# Fitting a helical minibinder to a Bacillus HPr family protein

The target is an HPr family phosphocarrier protein from the Bacillus cereus group.

Target sequence: MQRIEINIHTTNGLHVRAAATLIAKLNTTIKDTRILKKIFILYKGKKSPIMSLLSIASFKIKKGDKFIIQFEEKVS

The starting design is a 92-residue helical minibinder: MSNIELRLVILEIAIDVLNDDGGVSILQIIDVVVKEFMDYISPKARKRVRRLVRKVKKTGSKKARKKVIRFLKRNARKKGVNFDDIYAALMQ

The two are predicted to dock like this:
């Protein structure tokens, strides 16, 4: 299990457009949906699949906050 | 994809999003938004949504984008959605 800590500095935080941009870039770059399904965002005790737009946007992560992207290592 | 490659890809994408330049088109954003609702729309209504999205892809117009949002608001059986946030995301 791997974790990346992300500091957010965008003016509006991780709002719907930023979340949709993140999801769009993941879809473009990672073609294996099995990998995408195992990527999660963690924020203040909440956990969401990274590909769930409205769930992520509901976290209301704001400028100056931190969140974690958690993903599984290599699928054998 | 190796663990190192996956970690670097995720980090690169997160950095791009955090710099507000994003690098994605409104057409990619609308695809993400629409996919969120597909499981909450009847099969017949899904055909209509796809047609409306094709209009957005052909014209790029704000009028066409508004039609997609209005249709989702009226036809998706998904509660607790803040459509003001969706409008803001698609109408910029």
């Amino acid at each position: 299990m791997q974790r990346i800590e992300i500091n957010i500095h965008t003016t509006n935080g991780l709002h719907v457009r930023a979340a949709a941009t993140l999801i769009a870039k993941l879809n473009t770059t990672i073609k294996d949906t099995r990998i995408l399904k195992k990527i999660f965002i963690l924020y203040k005790g909440k956990k969401s699949p990274i590909m769930s737009l409205l769930s992520i946007a509901s976290f209301k992560i704001k400028k100056g906050d931190k969140f974690i992207i958690q993903f599984e290592e290599k699928v054998s | 994809m190796s663990n190192i490659e996956l970690r670097l890809v995720i980090l690169e994408i997160a950095i791009d999003v955090l710099n507000d330049d994003g690098g994605v088109s409104i057409l990619q954003i609308i695809d993400v938004v629409v996919k969120e609702f597909m499981d909450y729309i009847s099969p017949k209504a899904r055909k209509r949504v796809r047609r409306l999205v094709r209009k957005v892809k052909k014209t790029g117009s704000k009028k066409a984008r508004k039609k997609v949002i209005r249709f989702l608001k009226r036809n998706a059986r998904k509660k607790g959605v803040n459509f003001d946030d969706i409008y803001a995301a698609l109408m910029q």

The binder's first helix lays Leu6, Ile10, Ile13, Ala14, Val17 and Leu18 between the target's strands and the helix bearing Leu22 and Leu26. Its second helix reaches target Leu53 and Leu54, and its fifth meets target Val16 and Arg17. All structures and effects on binding described here are computational estimates, untested by experiment.

Each trial mutates the current lead, initially the starting design, and is judged against it. Mutated residues always belong to the binder.

## Trial 1: Gly23Trp and Val32Glu

Gly23 is a loop residue without steady target contact, while Val32, in helix 2, rests against target Ala20, Ile23, Ala24 and Leu53. The pair is predicted to be strongly deleterious, and no reliable binding arrangement emerges. Burying a carboxylate in a nonpolar patch could be costly, as could replacing a flexible glycine with tryptophan; the trial cannot separate them.

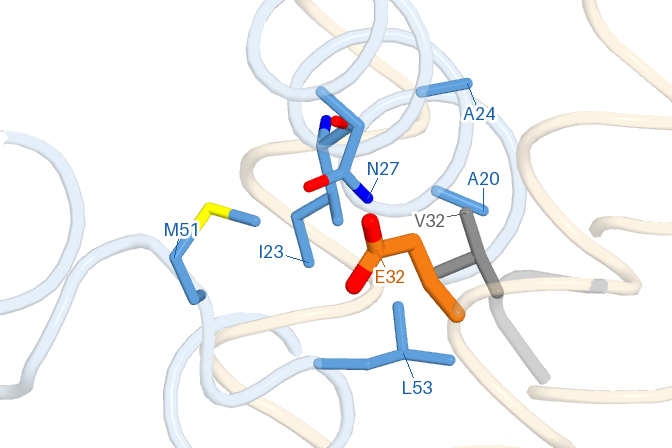
Val32Glu, overlaid on the earlier pose near target Ala20, Ile23, Ala24 and Leu53, with the old side chain gray, the new one orange and target residues blue. Throughout, dashed lines are the polar contacts of just the one model drawn; the description keeps to bonds found in a majority of the models.

## Trial 2: Leu11Arg

Leu11, in helix 1, only grazes target Ile4 and Ile6. Arginine is predicted to be beneficial and enters the current lead. It packs against Ile4, perhaps using its aliphatic stem while leaving the charged tip in water. Binder Leu18 and Glu36 gain hydrogen bonds to the backbones of target Thr10 and Leu54, respectively, although Gly22 loses its bond to target Lys25.

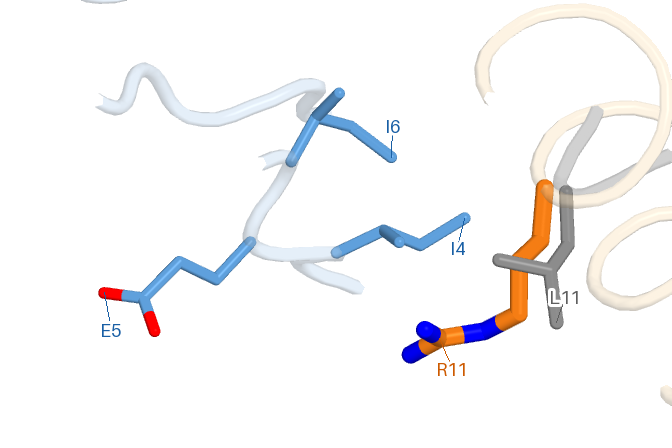
Leu11Arg beside target Ile4, Glu5 and Ile6.

## Trial 3: Lys63Arg

Lys63, in helix 4, has no lasting contact with the target. The predicted effect is neutral, so lysine stays. Arginine is equally uninvolved and preserves the charge, which probably explains the indifference.

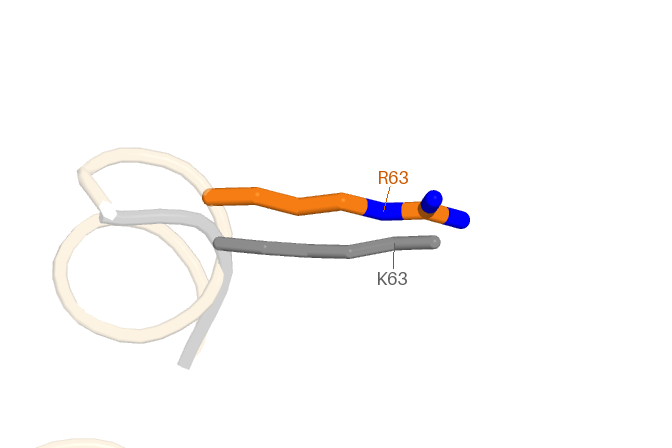
Lys63Arg, with no target residue near enough to draw.

## Trial 4: Ala89Met

Ala89, in helix 5, lies against target Val16 and Arg17, and its backbone hydrogen-bonds to the latter. Methionine is predicted to be deleterious. It additionally reaches target Ala20, but that hydrogen bond disappears, along with the contacts of binder Ile29 and Val33. The longer side chain may hold the surfaces apart.

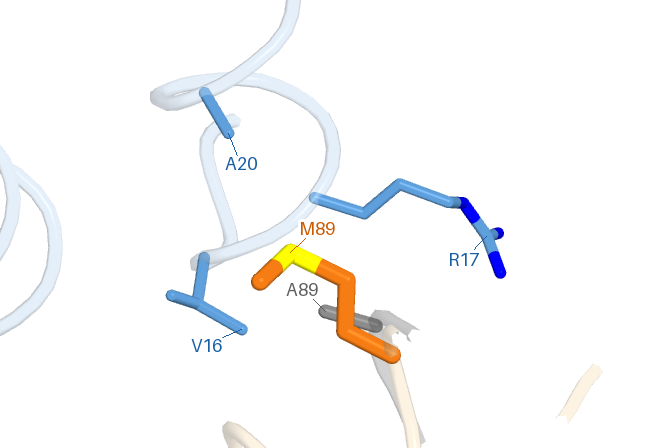
Ala89Met beside target Val16, Arg17 and Ala20.

## Trial 5: Asp85Ile

Asp85, also in helix 5, merely brushes target Val16. This mutation is predicted to be strongly deleterious. Isoleucine does pack on Val16, but binder Val17 and Val24 lose target Lys25, and Ala89 loses target Arg17. A local hydrophobic gain seems to come at the expense of the wider fit.

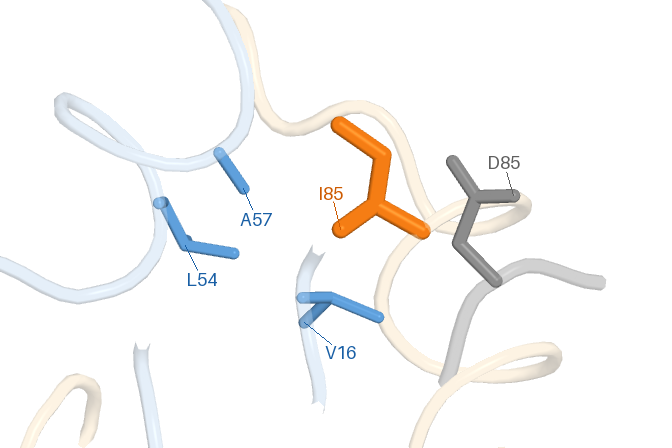
Asp85Ile near target Val16, Leu54 and Ala57.

## Trial 6: Asp85Tyr

Tyrosine now replaces the same aspartate at the edge of target Val16. The change is predicted to be strongly deleterious, leaving the placement of the binder uncertain. Like isoleucine, tyrosine removes a negative charge and adds nonpolar surface, either of which may matter.

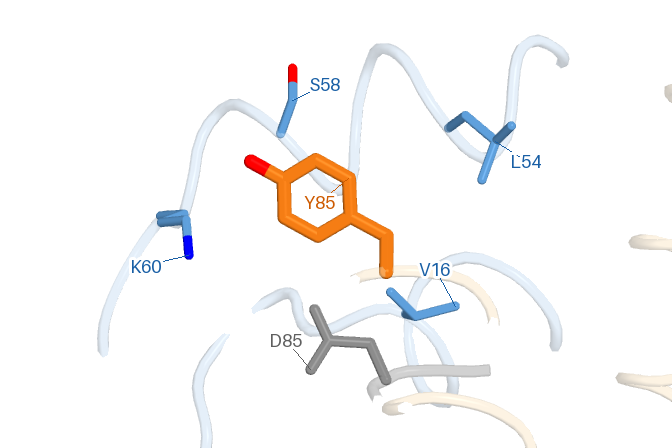
Asp85Tyr near target Val16, Leu54, Ser58 and Lys60.

## Trial 7: Gln92Asp

The binder's C-terminal Gln92 leans on target Arg17. Aspartate is predicted to be neutral and is not adopted. It makes only slight contact with Arg17, and binder Ile29 shifts from that residue to target Thr21. Placing opposite charges near each other does not guarantee a salt bridge.

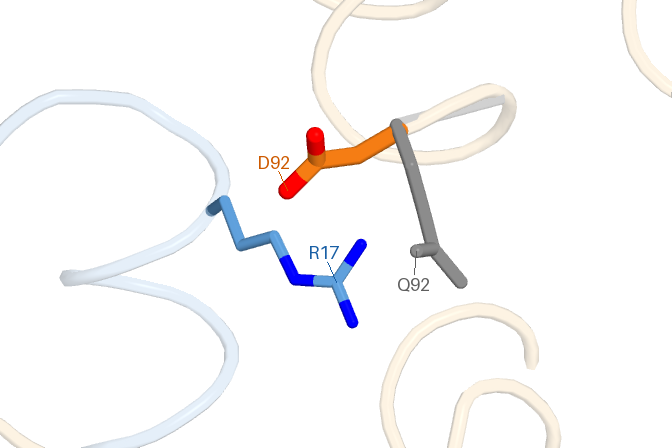
Gln92Asp beside target Arg17.

## Trial 8: Asn3Ser

Asn3, in the N-terminal loop, touches target Glu73 and hydrogen-bonds to its backbone. With serine the predicted outcome is neutral, and the current lead stands. The contact survives without the hydrogen bond, suggesting that this peripheral bond contributes little.

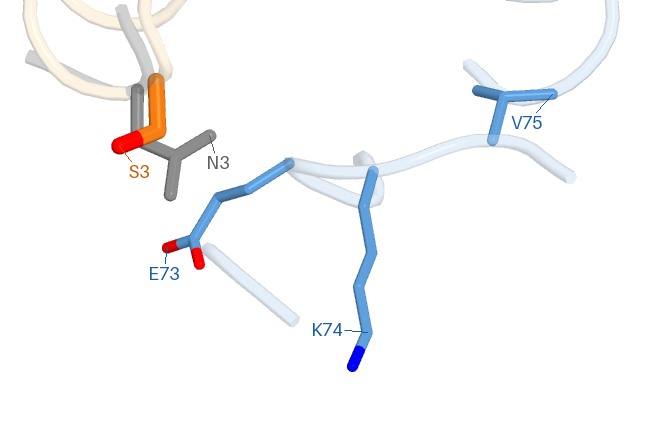
Asn3Ser near target Glu73, Lys74 and Val75.

## Trial 9: Gly22Ala

Gly22, in the loop after helix 1, sits loosely by target Thr21 and Lys25. Alanine is predicted to be strongly beneficial and is carried forward. The backbone hydrogen bond to Lys25 returns, and binder Val24 gains target Ala24, although helix 1 gives up some packing and its bond to target Thr10. Alanine restricts backbone freedom and may steady the loop in a suitable conformation.

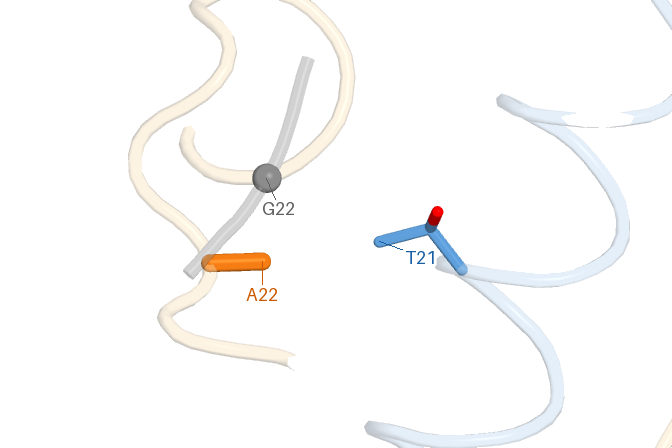
Gly22Ala beside target Thr21, with the old binder overlaid on the new pose.

## Trial 10: Ile29Glu and Asp85Phe

Ile29, in helix 2, packs against target Arg17, while Asp85 skirts target Val16 and Lys60. Together the mutations are predicted to be strongly deleterious, and the complex cannot be modelled reliably. The result resembles the earlier replacements of Asp85, but the glutamate's share is unknown.

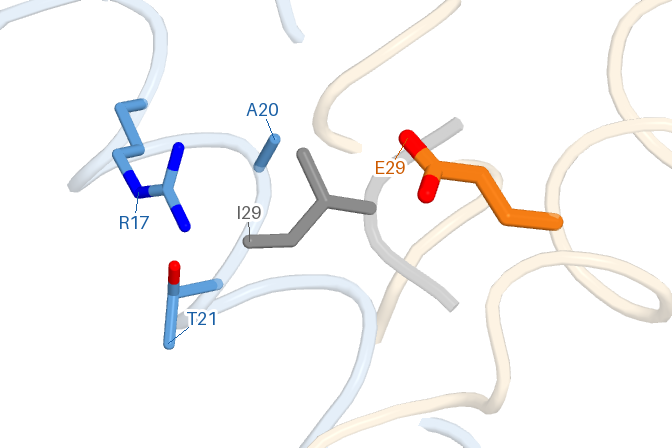
Ile29Glu, overlaid on the earlier pose near target Arg17, Ala20 and Thr21.

## Trial 11: Gln28Ser and Ile86Val

Gln28, in helix 2, lightly contacts target Ala24 and Thr28; Ile86, in helix 5, is similarly close to target Val16 and Leu54. Shortening both is predicted to be strongly deleterious. Ser28 only grazes Ala24, Val86 has no steady partner, and binder Val24 loses Ala24. Such small changes, partly offset by gains elsewhere, do not explain the size of the effect.

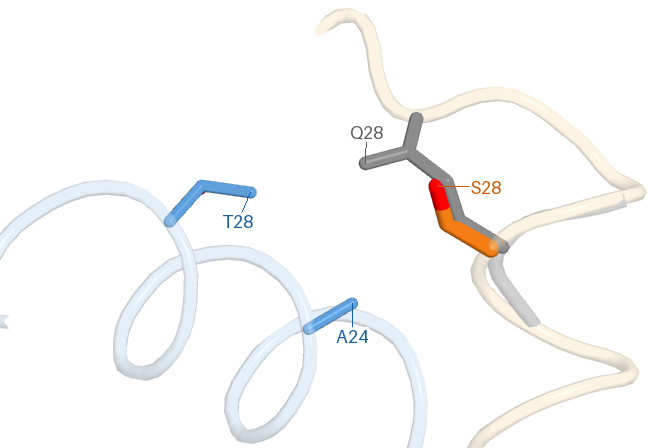
Gln28Ser near target Ala24 and Thr28.

## Trial 12: Val17Ile

Val17, in helix 1, nestles among target Ala18, Thr21 and Leu22. The added carbon is predicted to be deleterious. Isoleucine keeps Thr21 and Leu22 but loses Ala18, suggesting that valine already fills the available space.

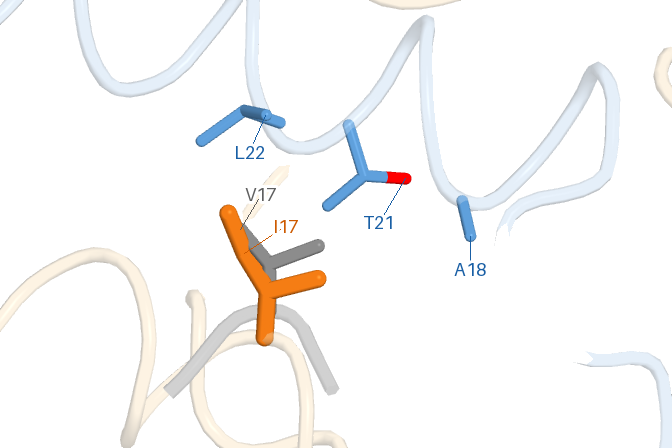
Val17Ile among target Ala18, Thr21 and Leu22.

## Trial 13: Glu36Lys

Glu36, in helix 2, packs against target Leu53 and Leu54 and hydrogen-bonds to their backbones. Reversing its charge is predicted to be strongly deleterious, with no dependable pose for the binder. Backbone NH groups near the start of a helix generally favor hydrogen-bond acceptors, so a long, positive side chain may be poorly suited here.

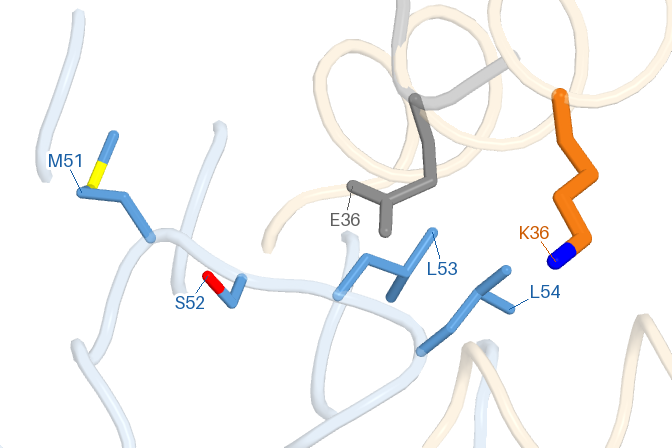
Glu36Lys, overlaid on the earlier pose near target Ser52, Leu53 and Leu54.

## Trial 14: Ile13Trp

Ile13, in helix 1, meets target Lys25, Leu26 and Thr29. Tryptophan is predicted to be strongly deleterious. It trades Thr29 for target Leu22 and Ile69, while binder Ile10 loses target Ile39. The large ring probably disturbs the seating of the helix despite reaching further.

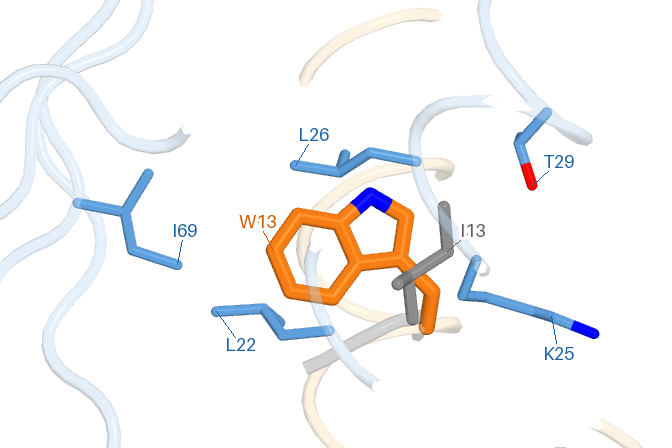
Ile13Trp among target Leu22, Lys25, Leu26, Thr29 and Ile69.

## Trial 15: Ile29Val and Ile86Gln

Ile29 rests on target Arg17, and Ile86 borders target Val16 and Leu54. This combination is predicted to be strongly deleterious. Val29 now touches target Ala20 and Gln86 meets target His15, while binder Ala89 loses Val16. Helix 5 may have shifted, though neither mutation can be singled out.

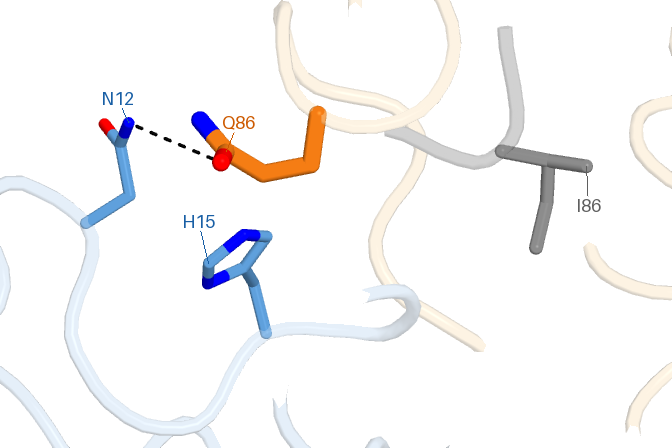
Ile86Gln near target Asn12 and His15, with the old binder overlaid on the new pose.

## Trial 16: Glu36Asn

A shorter, uncharged residue replaces the glutamate that grips target Leu53 and Leu54. The predicted effect is deleterious, though milder than with lysine. Asparagine retains the packing and hydrogen bond at Leu53 but releases Leu54, while binder Asp85 and Ile86 settle against target Val16. Its amide may be an imperfect fit for this site.

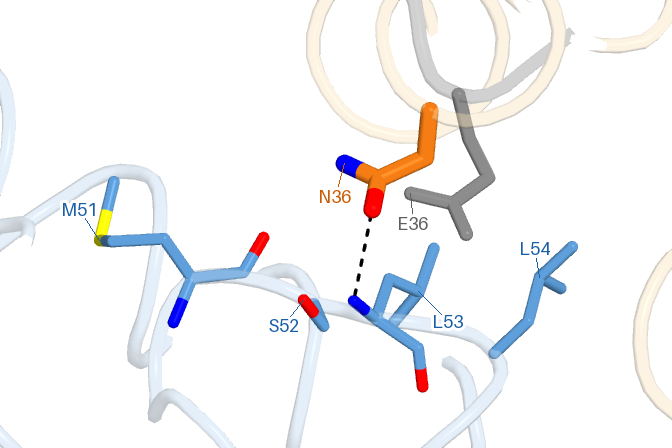
Glu36Asn near target Ser52, Leu53 and Leu54.

## Trial 17: Asp85Val

In the current lead, Asp85 remains in light contact with target Val16 and Lys60. Valine is predicted to be strongly deleterious and yields no well-defined complex. Since it is similar to aspartate in size, lost charge or polarity is a likelier common cause than bulk for the results at this position.

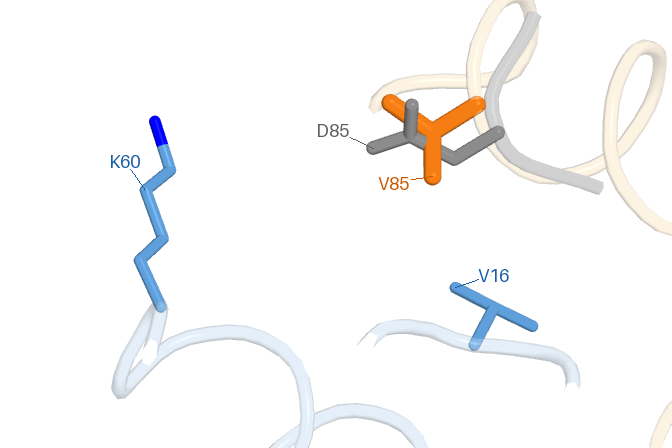
Asp85Val near target Val16 and Lys60.

## Trial 18: Glu5Ser and Glu36Ser

Glu5, just before helix 1, has no steady target partner, whereas Glu36 bonds to the backbone at target Leu53 and Leu54. The pair is predicted to be beneficial, and both serines join the current lead. Ser5 stays off the target, Ser36 packs on Leu53 without those hydrogen bonds, and binder Asn3 loses target Glu73.

Binder Asp85 and Ile86 close onto target Val16, but they also do so with Glu36Asn, so this cannot by itself explain the gain. The small serine may fit where asparagine and lysine do not, or Glu5Ser may be responsible.

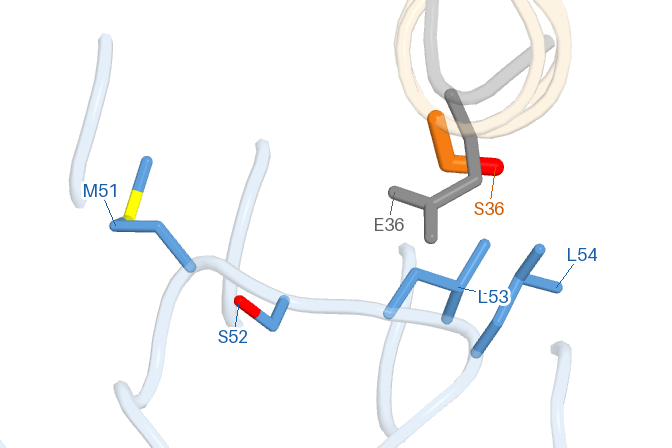
Glu36Ser near target Ser52, Leu53 and Leu54.

## The resulting design

The best design combines Glu5Ser, Leu11Arg, Gly22Ala and Glu36Ser. It is predicted to be far better than the start, with a confidently modelled interface that includes a new salt bridge from binder Asp20 to target Arg17.

Final sequence: MSNISLRLVIREIAIDVLNDDAGVSILQIIDVVVKSFMDYISPKARKRVRRLVRKVKKTGSKKARKKVIRFLKRNARKKGVNFDDIYAALMQ

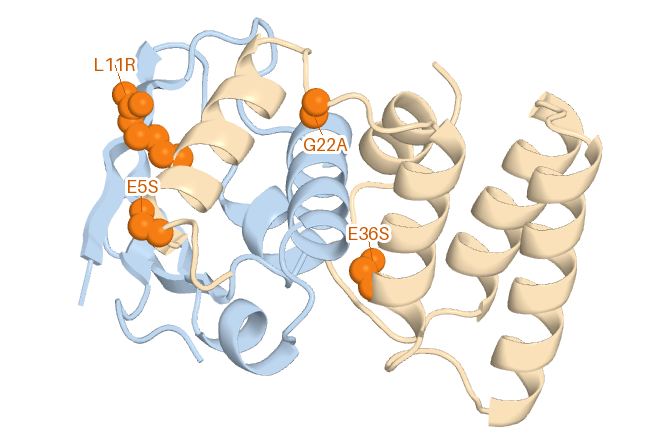
The final complex, with the target pale blue, the binder pale orange and the side chains that differ from the start as orange spheres.

## What this target wants from a binder

The predictions favor a closely fitted aliphatic face on binder helix 1. Leu6 and Ile10 cover the patch around target Phe71, Ala14 and Leu18 meet target Ile6 and Ile8, and Ile13 and Val17 follow the target helix from Ala18 to Thr29. At the edge of this face, Arg7 hydrogen-bonds to the target's first strand, and arginine is preferred to leucine at position 11. Alanine at position 22, with its backbone bonded to target Lys25, gives the largest predicted gain.

In helix 2, the favored design keeps nonpolar Val32, Val33 and Phe37 against the surface formed by target Ala20, Ile23, Leu53 and Leu54. Position 36 accommodates glutamate or, at least alongside Ser5, serine. In helix 5, the predictions favor aspartate at 85 and a small alanine at 89 beside target Val16. Ile86 is also worth keeping, although its replacements appear only in pairs.

The changes the models disfavor are enlargement at binder positions 13, 17 and 89, hydrophobic or aromatic residues at 85, and lysine or asparagine at 36. Against this target, preserving the fit of the whole surface appears to matter more than extending the reach of one side chain.